Nanobody mutations against a Hyphomicrobiales ribonuclease P protein component

The target was the ribonuclease P protein component from Hyphomicrobiales, possibly a single domain of it. Its site consisted of an exposed strand edge flanked by helices, with both charged and hydrophobic side chains. All structures and changes in binding described here came from computation, not experiment.

Target sequence: MAMVSEPQDFARKLRRQATKPEDILWELVRNRRINGLKFRRQAPLLAYTVDFLCFERKLAIEIDGNQHLADRDYDAARSVEIESHGFVLIRFRNEEVLNDRDAVVAKIRAAAEAI

Starting nanobody: QVQLQESGGGLVQAGGSLRLSCAASGGTFDIGSVAWFRQAPGKAREFAAGIGIRIPLTDYEDSVKGRFTISRDNAKNTMYLQMNSLKPEDTAVYYCAAARGGVITPGGYEGYYDYWGKGTQVTVSS

Folding the sequences together gives this model.
């Protein structure tokens, strides 16, 4: 990624996404930081892509933004289908990831241990 | 069609307790999580507490944490909200809500909840 001036800094800022909830959650789960579990980012699962996936525990994690709310019937059917194949799907709001990281980690740990 | 029925609301003095119940009937197989929302007079409806069905992850809105406890009885398809140390600010209509699929995260958007009860009034007097 090249360093650029203010207009190109805007493009880098979008790619940077250091404050984006997905990047924050990635830092919490990467490198086996939660119970030694391996998470993959933007992982294929059935016909879908999930934000994070621990295949070992069949645990999928999603961060819900406006695009995830565009069609509730589609989103509900997707969730039911994923779970019908033995996966657990956890969703976090952007605000939870931004404002309460300890709670996010605790919930991921509790879900992984309950599976 | 899933149907939700709240009960247990009423009038109680500040510092008192109430236990709300939400009975679910109909095709509940696909329900992944349930929650209580509340709506105070003149305010938007807000999340109060939620719990997952398959994995009982719980969450609470900050103003009720430590005072309210959500639980469920899977054999009866019933969710409960134990409300202790009630304050006048807890006065609201309380709604039971249920979402298809997944484990709905705490503080979830109303739009994720597919089924709603008609509500039960809780009034906490000074």
């Amino acid at each position: 990624m090249a360093m650029v001036s203010e207009p190109q800094d805007f493009a880098r800022k979008l790619r940077r996404q250091a404050t984006k909830p997905e990047d924050i959650l990635w830092e919490l789960v990467r490198n086996r930081r939660i119970n030694g579990l391996k998470f993959r980012r933007q992982a294929p699962l059935l016909a879908y892509t999930v934000d994070f996936l621990c295949f070992e525990r069949k645990l999928a994690i999603e961060i819900d933004g406006n695009q995830h709310l565009a069609d509730r019937d589609y989103d509900a059917a997707r969730s039911v289908e994923i779970e019908s194949h033995g996966f657990v799907l956890i969703r976090f709001r952007n605000e939870e990831v931004l404002n309460d990281r300890d709670a996010v980690v605790a919930k991921i740990r509790a879900a992984a241990e309950a599976i | 069609q899933v149907q939700l029925q709240e009960s247990g609301g009423g009038l109680v003095q500040a510092g008192g307790s109430l236990r709300l119940s939400c009975a679910a009937s109909g095709g509940t197989f696909d329900i992944g999580s349930v929650a209580w929302f509340r709506q105070a007079p003149g305010k938007a409806r807000e999340f109060a507490a939620g719990i997952g069905i398959r994995i009982p992850l719980t969450d609470y809105e900050d103003s009720v944490k430590g005072r309210f406890t959500i639980s469920r009885d899977n054999a009866k398809n019933t969710m409960y909200l134990q409300m202790n140390s009630l304050k006048p600010e807890d006065t609201a209509v309380y709604y039971c809500a249920a979402a298809r699929g997944g484990v709905i995260t705490p503080g979830g958007y109303e739009g994720y909840y597919d089924y709603w009860g008609k509500g039960t009034q809780v009034t906490v007097s000074s």

Residues are numbered sequentially along each chain, not by an antibody scheme. Initially, the binder's CDR3 paired its backbone with target Leu89 and Arg91 and reached the helix carrying Arg72 and Asp73. CDR2 met target Glu83, Val88 and the helix running from Lys107 to Ala114, while CDR1 rested on Val80. All mutations were in the binder.

Round 1 tested Arg100Lys/Tyr112Phe in CDR3, and predicted binding was greatly reduced. Lys100 still lay against target Ala76 but lost arginine's salt bridge to Asp73. Phe112 stayed against target Asp64 and Leu69, without the hydroxyl to hydrogen-bond to Asp64. Both positions lost their backbone hydrogen bonds to target Arg72. Two conservative substitutions had thus removed several polar links, though neither could be blamed individually.

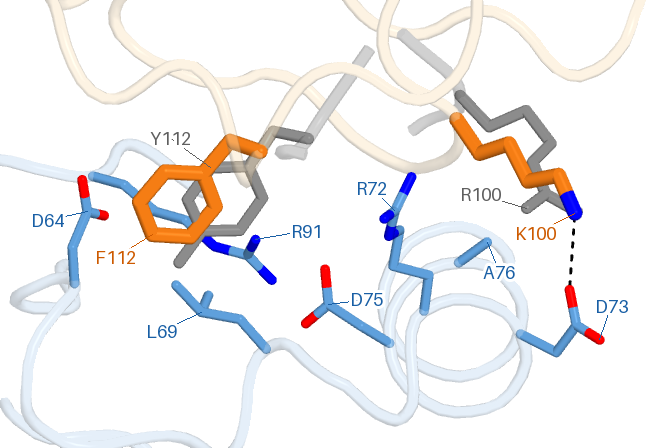
Arg100Lys/Tyr112Phe near target Asp64, Leu69, Arg72 and Asp73, with old side chains gray, new ones orange and target residues blue. Here and below, any dashes link polar atoms that lie close in one sampled model; the text follows the consensus of the predictions, so the two can differ.

Round 2 made Tyr112Trp alone, and the modelled interface improved. Like tyrosine, tryptophan sat against target Asp64 and Leu69 and made a backbone hydrogen bond to Arg72. It lacked the hydrogen bond to Asp64, which was evidently dispensable, and its broader ring may have covered this patch better. This design became the running best.

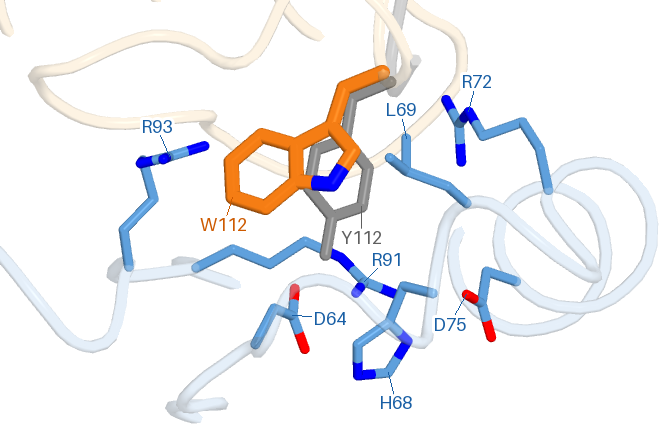
Tyr112Trp among target Asp64, His68, Leu69 and Arg72.

In round 3, Ala99Gln/Ile104Val in CDR3 came out ahead in the prediction. Gln99 grazed target Arg72, as alanine had, and also Arg91. Ile104 had only brushed target Arg91, whereas Val104 took over the backbone hydrogen bond to Leu89 from binder Val103. The loop may have settled better along the strand, but the separate effects were unknown. Both mutations were carried forward.

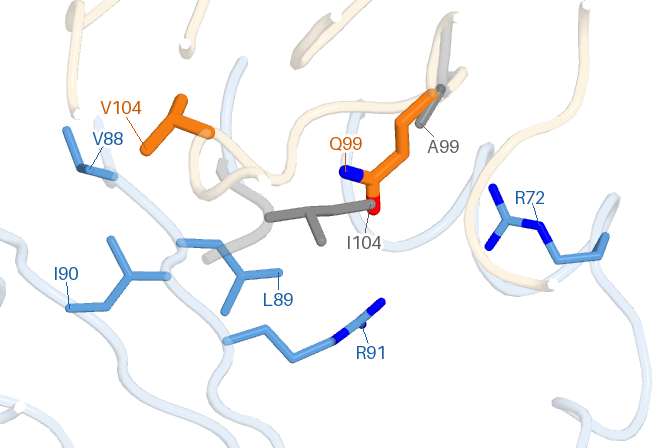
Ala99Gln/Ile104Val near target Arg72, Leu89 and Arg91, with the old binder laid onto the new pose.

Round 4 tried Asp30Ser in CDR1 and left predicted binding essentially unchanged. Aspartate had rested against target Val80, which the smaller serine only skimmed. That contact apparently mattered little, and the running best kept Asp30.

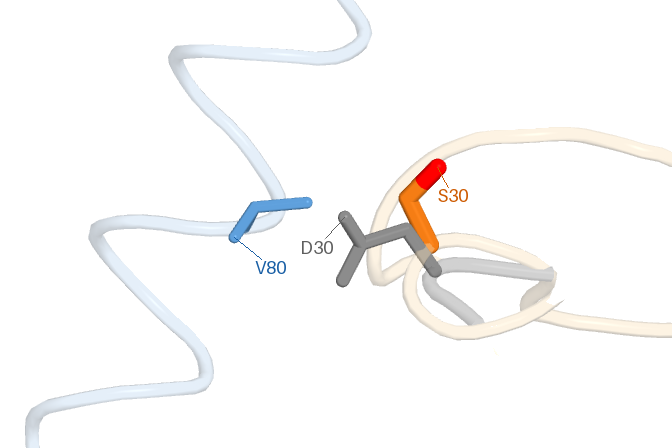
Asp30Ser beside target Val80.

Round 5 combined Asp30Leu/Thr105Glu/Trp112Tyr, and the design fell far behind in the prediction. It could not be placed reliably on the target, so its contacts were unknown. In the running best, Thr105 lay against target Ile90 and hydrogen-bonded to the backbone of Arg91, while Trp112 now met Asp64, Arg91 and Arg93. A long, charged glutamate might have fitted poorly against the strand, but the other mutations could also have contributed.

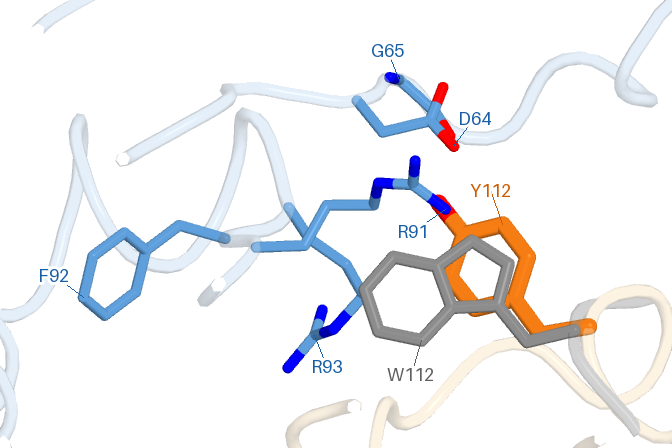
Trp112Tyr near target Asp64, Arg91 and Arg93, with the variant laid onto the earlier pose.

Round 6 introduced Asp30Ser/Gly107Ser/Tyr109Ile, giving a design expected to be a stronger binder. Ser30 again skimmed target Val80, CDR3 position 107 had no stable contact before or after, and Ile109 took tyrosine's place against target Arg93. Binder Trp112 moved away from Arg93 and leaned on Arg72, giving up its backbone hydrogen bond there. Since Asp30Ser alone had been neutral, the gain probably involved the CDR3 mutations, perhaps through loop shape. All three entered the running best.

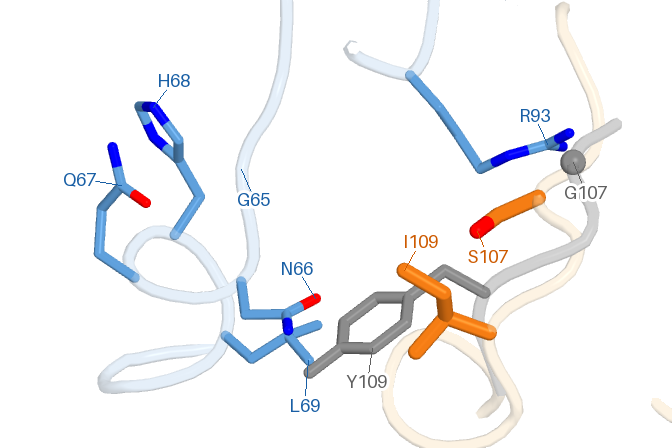
Gly107Ser/Tyr109Ile near target His68, Leu69 and Arg93.

With Val103Asn/Thr105Asp in round 7, the modelled interface deteriorated sharply. Val103 had nestled against target Leu89 and Arg91, which the polar asparagine hardly reached. Asp105 lost threonine's contact with target Ile90 and its hydrogen bond to the Arg91 backbone. It formed a salt bridge with Lys107 but also approached the similarly charged Glu96. The new ion pair apparently could not replace a close fit along the strand.

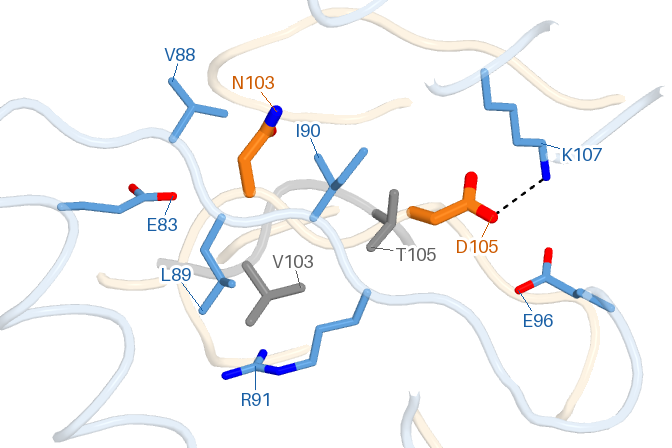
Val103Asn/Thr105Asp near target Leu89, Ile90, Arg91, Glu96 and Lys107.

Round 8 tested Thr58Gln/Gly101Met, and predicted binding dropped steeply. CDR2 position 58 only grazed target Lys107 with either side chain. Gly101 had lain lightly over target Ala76, Ser79 and Val80, and methionine made only faint contact with Val80 and Glu83. Binder Ile55 and Leu57 lost contacts with target Val88 and Ala110, and Arg100 lost its backbone bond to Arg72. Added bulk at 101 may have unsettled the loops.

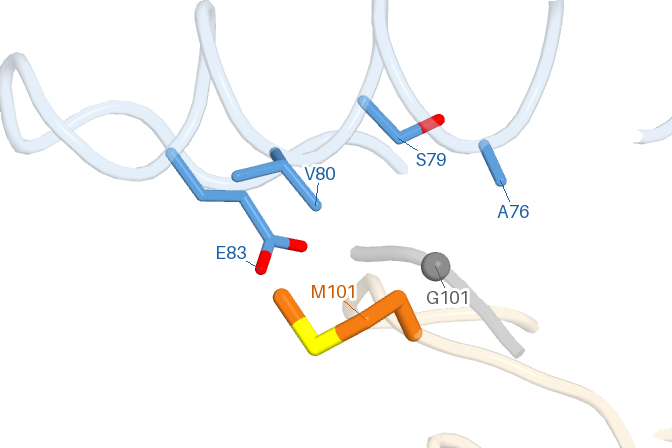
Gly101Met near target Ala76, Ser79, Val80 and Glu83.

Round 9 paired Val103Gly/Trp112Tyr, and the result was expected to be a much weaker binder. The pose shifted. Gly103 made a backbone hydrogen bond to target Arg91 but had no side chain to set against Leu89. Tyr112 left tryptophan's patch of target Asp64, His68, Leu69, Arg72 and Asp75 for Arg93, Glu95 and Glu96. New hydrogen bonds formed, but seemingly did not compensate for the lost packing or the broken salt bridge between binder Asp59 and target Lys107.

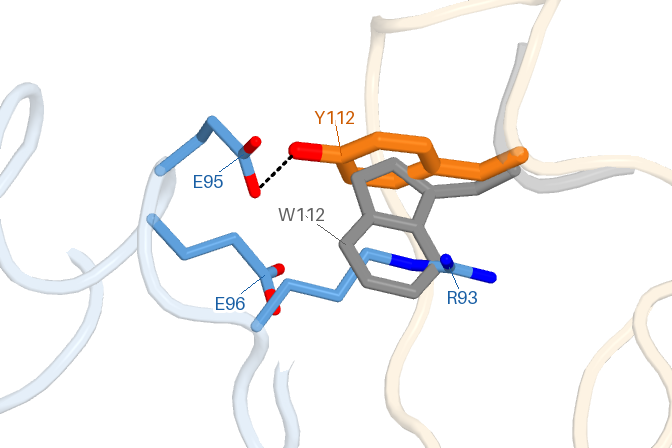
Trp112Tyr near target Arg93, Glu95 and Glu96, with the old binder laid onto the new pose.

Leu57Met in CDR2, tried in round 10, made no real difference to predicted binding. Leucine had covered target Ala110 and Ala111, and methionine covered Lys107 and Ala111. Either hydrophobic side chain seemed to suit this helix face, and Leu57 was retained.

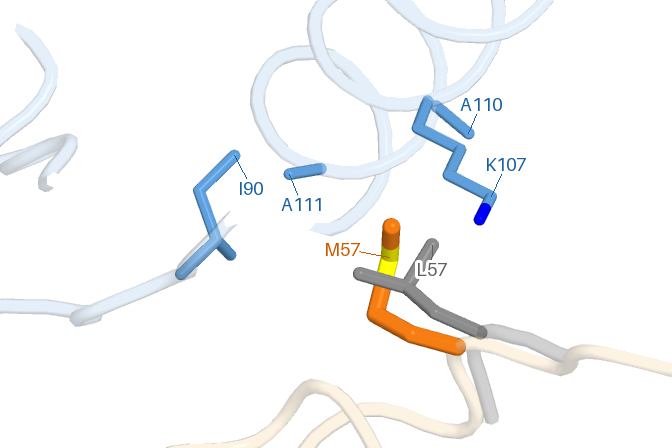
Leu57Met against target Lys107, Ala110 and Ala111.

Round 11 brought Ser30Tyr/Ile55Trp/Ile109Tyr, which came out far behind in the prediction. Tyr30 pressed more fully on target Val80, and Trp55 added Ala111 and Ile115 to isoleucine's contacts with Val88 and Ala114. Tyr109 only brushed target Leu69 and Arg93, loosening isoleucine's hold on the latter. The contacts did not explain so large a loss.

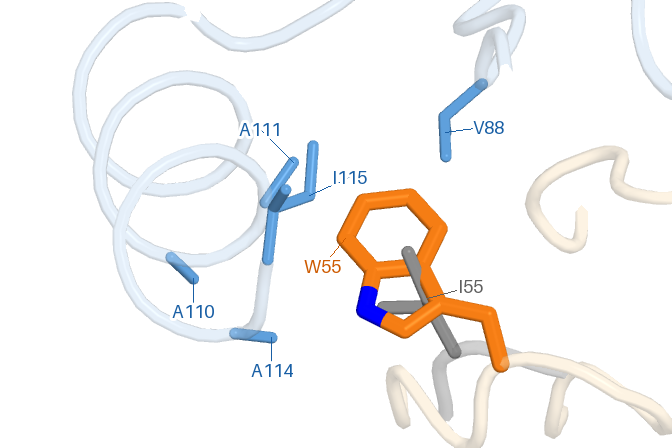
Ile55Trp among target Val88, Ala111, Ala114 and Ile115.

In round 12, Ser30Arg/Val104Ile/Thr105Ala markedly reduced predicted binding. Arg30 lay against target Val80 and gained a salt bridge with Glu83. Ile104 kept the backbone bond to target Leu89 and added contacts with Val88 and Ile90. Ala105 still met Ile90 but had no hydroxyl for the Arg91 backbone. That missing hydrogen bond was a plausible cause, although it was not tested alone.

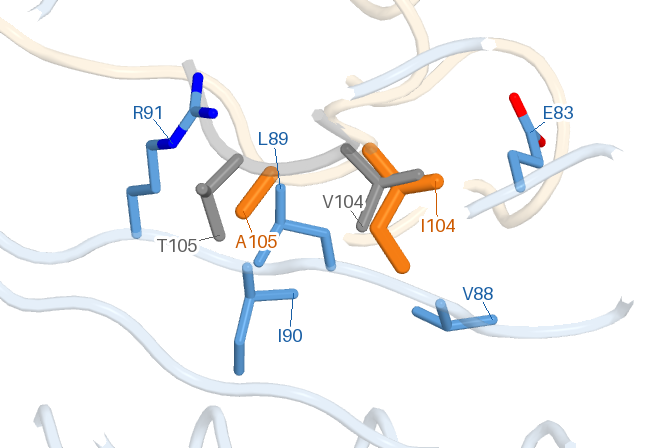
Val104Ile/Thr105Ala along target Val88, Leu89, Ile90 and Arg91.

Round 13 made the single CDR3 mutation Asp114Gln, and the modelled interface deteriorated badly. Aspartate had formed a salt bridge with target Arg72, whereas neutral glutamine found no lasting partner. Binder Arg100 also lost its backbone bond to Arg72, and binder Arg54 its salt bridge to Glu83. The negative charge probably helped seat CDR3 and offset the repulsion between binder Arg100 and target Arg72.

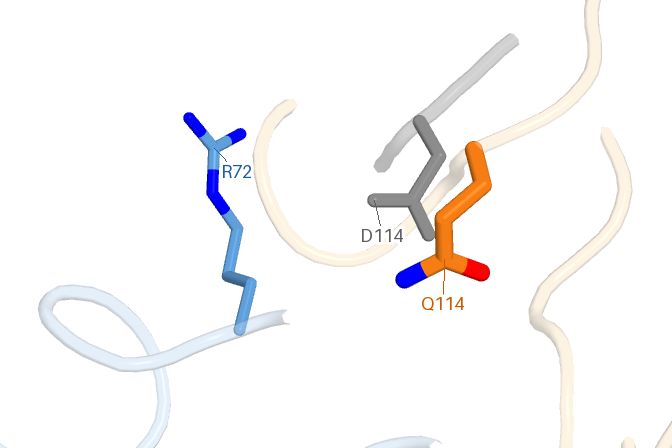
Asp114Gln beside target Arg72.

Round 14 tested Gly102Thr/Trp112Leu, which finished about level in the prediction. Thr102 kept glycine's backbone hydrogen bond to target Ser79, added a side-chain bond to that residue's backbone, and contacted Val80 and Glu83. Leu112 retained target His68, Leu69 and Arg72 but gave up Asp64 and Asp75, while binder Ile109 reached Asp64 and Leu69. Gains and losses may have cancelled, and the running best stood.

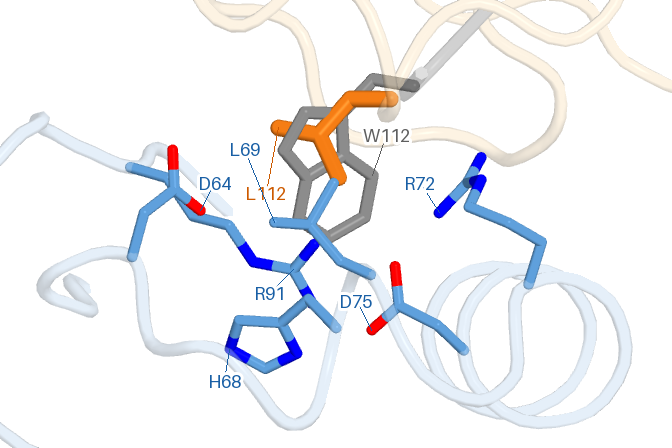
Trp112Leu near target Asp64, His68, Leu69, Arg72 and Asp75.

Round 15 combined Ile55Phe/Gly101Pro/Gly102Asp, and predicted binding fell heavily. No dependable binding mode emerged. Replacing both glycines could have restricted the loop where it crossed target Ser79, and phenylalanine might have fitted less well than isoleucine against Val88 and Ala114, but both explanations were conjecture.

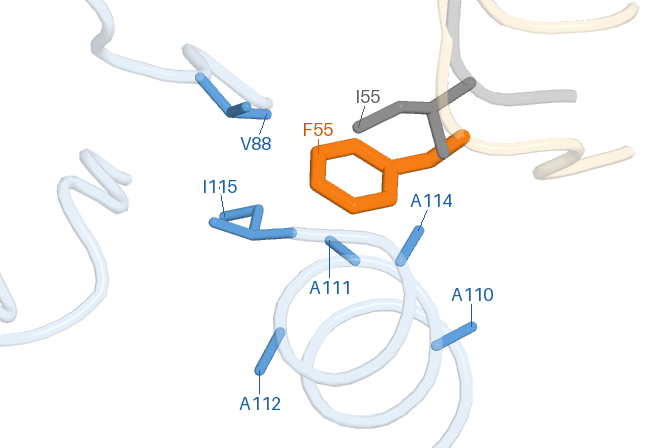
Ile55Phe near target Val88, Ala111 and Ala114, with the variant laid onto the earlier pose.

Gln99Leu/Gly102Pro/Thr105Leu, in round 16, was expected to be a far weaker binder. Its placement on the target was also too uncertain to interpret. Gln99 had only grazed target Arg72, whereas Gly102 had hydrogen-bonded to Ser79 and Thr105 to the Arg91 backbone. Proline would have stiffened the loop, and leucine could not have supplied threonine's hydroxyl.

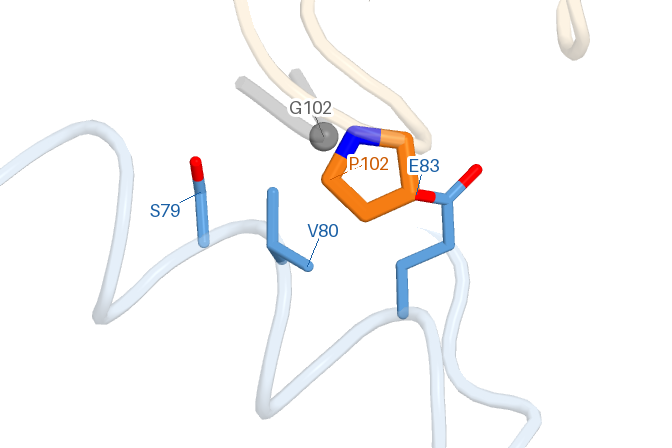
Gly102Pro near target Ser79, Val80 and Glu83, with the variant laid onto the earlier pose.

Round 17 tried Gly102Pro/Gly108Trp/Asp114His and came out behind in the prediction. Pro102 traded the hydrogen bond to target Ser79 for a backbone bond to Leu89 and fitted against Ser79, Ile82 and Glu83, so proline itself did not preclude docking. Trp108 leaned on target Arg93, which glycine had scarcely reached. His114 lost the salt bridge to target Arg72, and binder Arg54 again lost Glu83. This echoed Asp114Gln, though the loss was smaller, perhaps cushioned by the added packing.

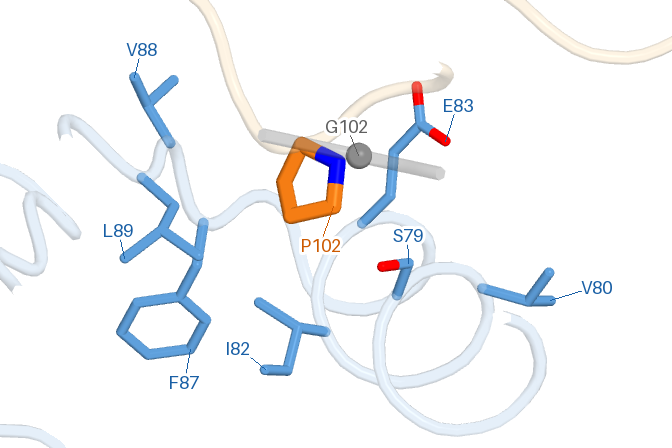
Gly102Pro among target Ser79, Ile82, Glu83 and Leu89.

The best design overall was that of round 6, carrying Asp30Ser/Ala99Gln/Ile104Val/Gly107Ser/Tyr109Ile/Tyr112Trp. It came out far ahead of the start in the prediction, with a confidently modelled interface.

Final nanobody: QVQLQESGGGLVQAGGSLRLSCAASGGTFSIGSVAWFRQAPGKAREFAAGIGIRIPLTDYEDSVKGRFTISRDNAKNTMYLQMNSLKPEDTAVYYCAAQRGGVVTPSGIEGWYDYWGKGTQVTVSS

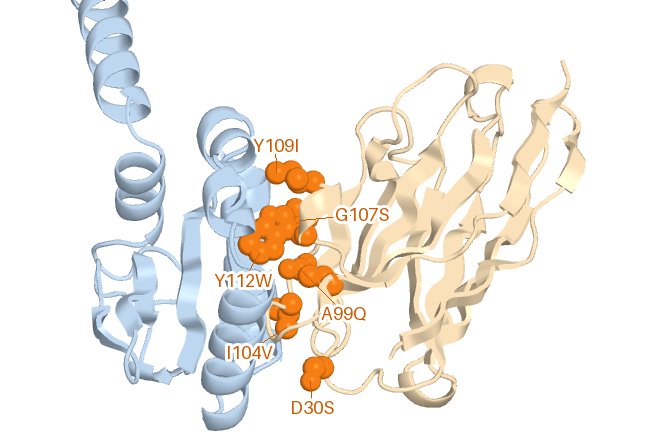
The final complex, with the target pale blue, the binder pale orange and side chains that differ from the start as orange spheres.

The predictions favored a CDR3 laid closely along the target strand from Leu89 to Arg91, with hydrophobic Val103 against it, Val104 pairing through its backbone, and Thr105 offering a small side chain with a hydroxyl. On the neighboring helix, they favored an acid at binder position 114 for target Arg72, arginine at 100 for Asp73, and tryptophan over tyrosine at 112 for the patch around Leu69. Leucine at 112 held level when paired with Thr102. The preferred CDR2 set aliphatic side chains at 55 and 57 against target Val88 and the alanine-rich helix, with methionine tolerated at 57, flanked by salt bridges from Arg54 to target Glu83 and from Asp59 to target Lys107.

The clearest thing to avoid was removing the charge at binder position 114. Every design that replaced Val103, Thr105 or Gly101, or put an aromatic residue at 55, also fared much worse in the predictions, though always alongside other mutations. Extra bulk or new salt bridges at the margins did not rescue designs that disturbed the strand contacts or the pairing with target Arg72.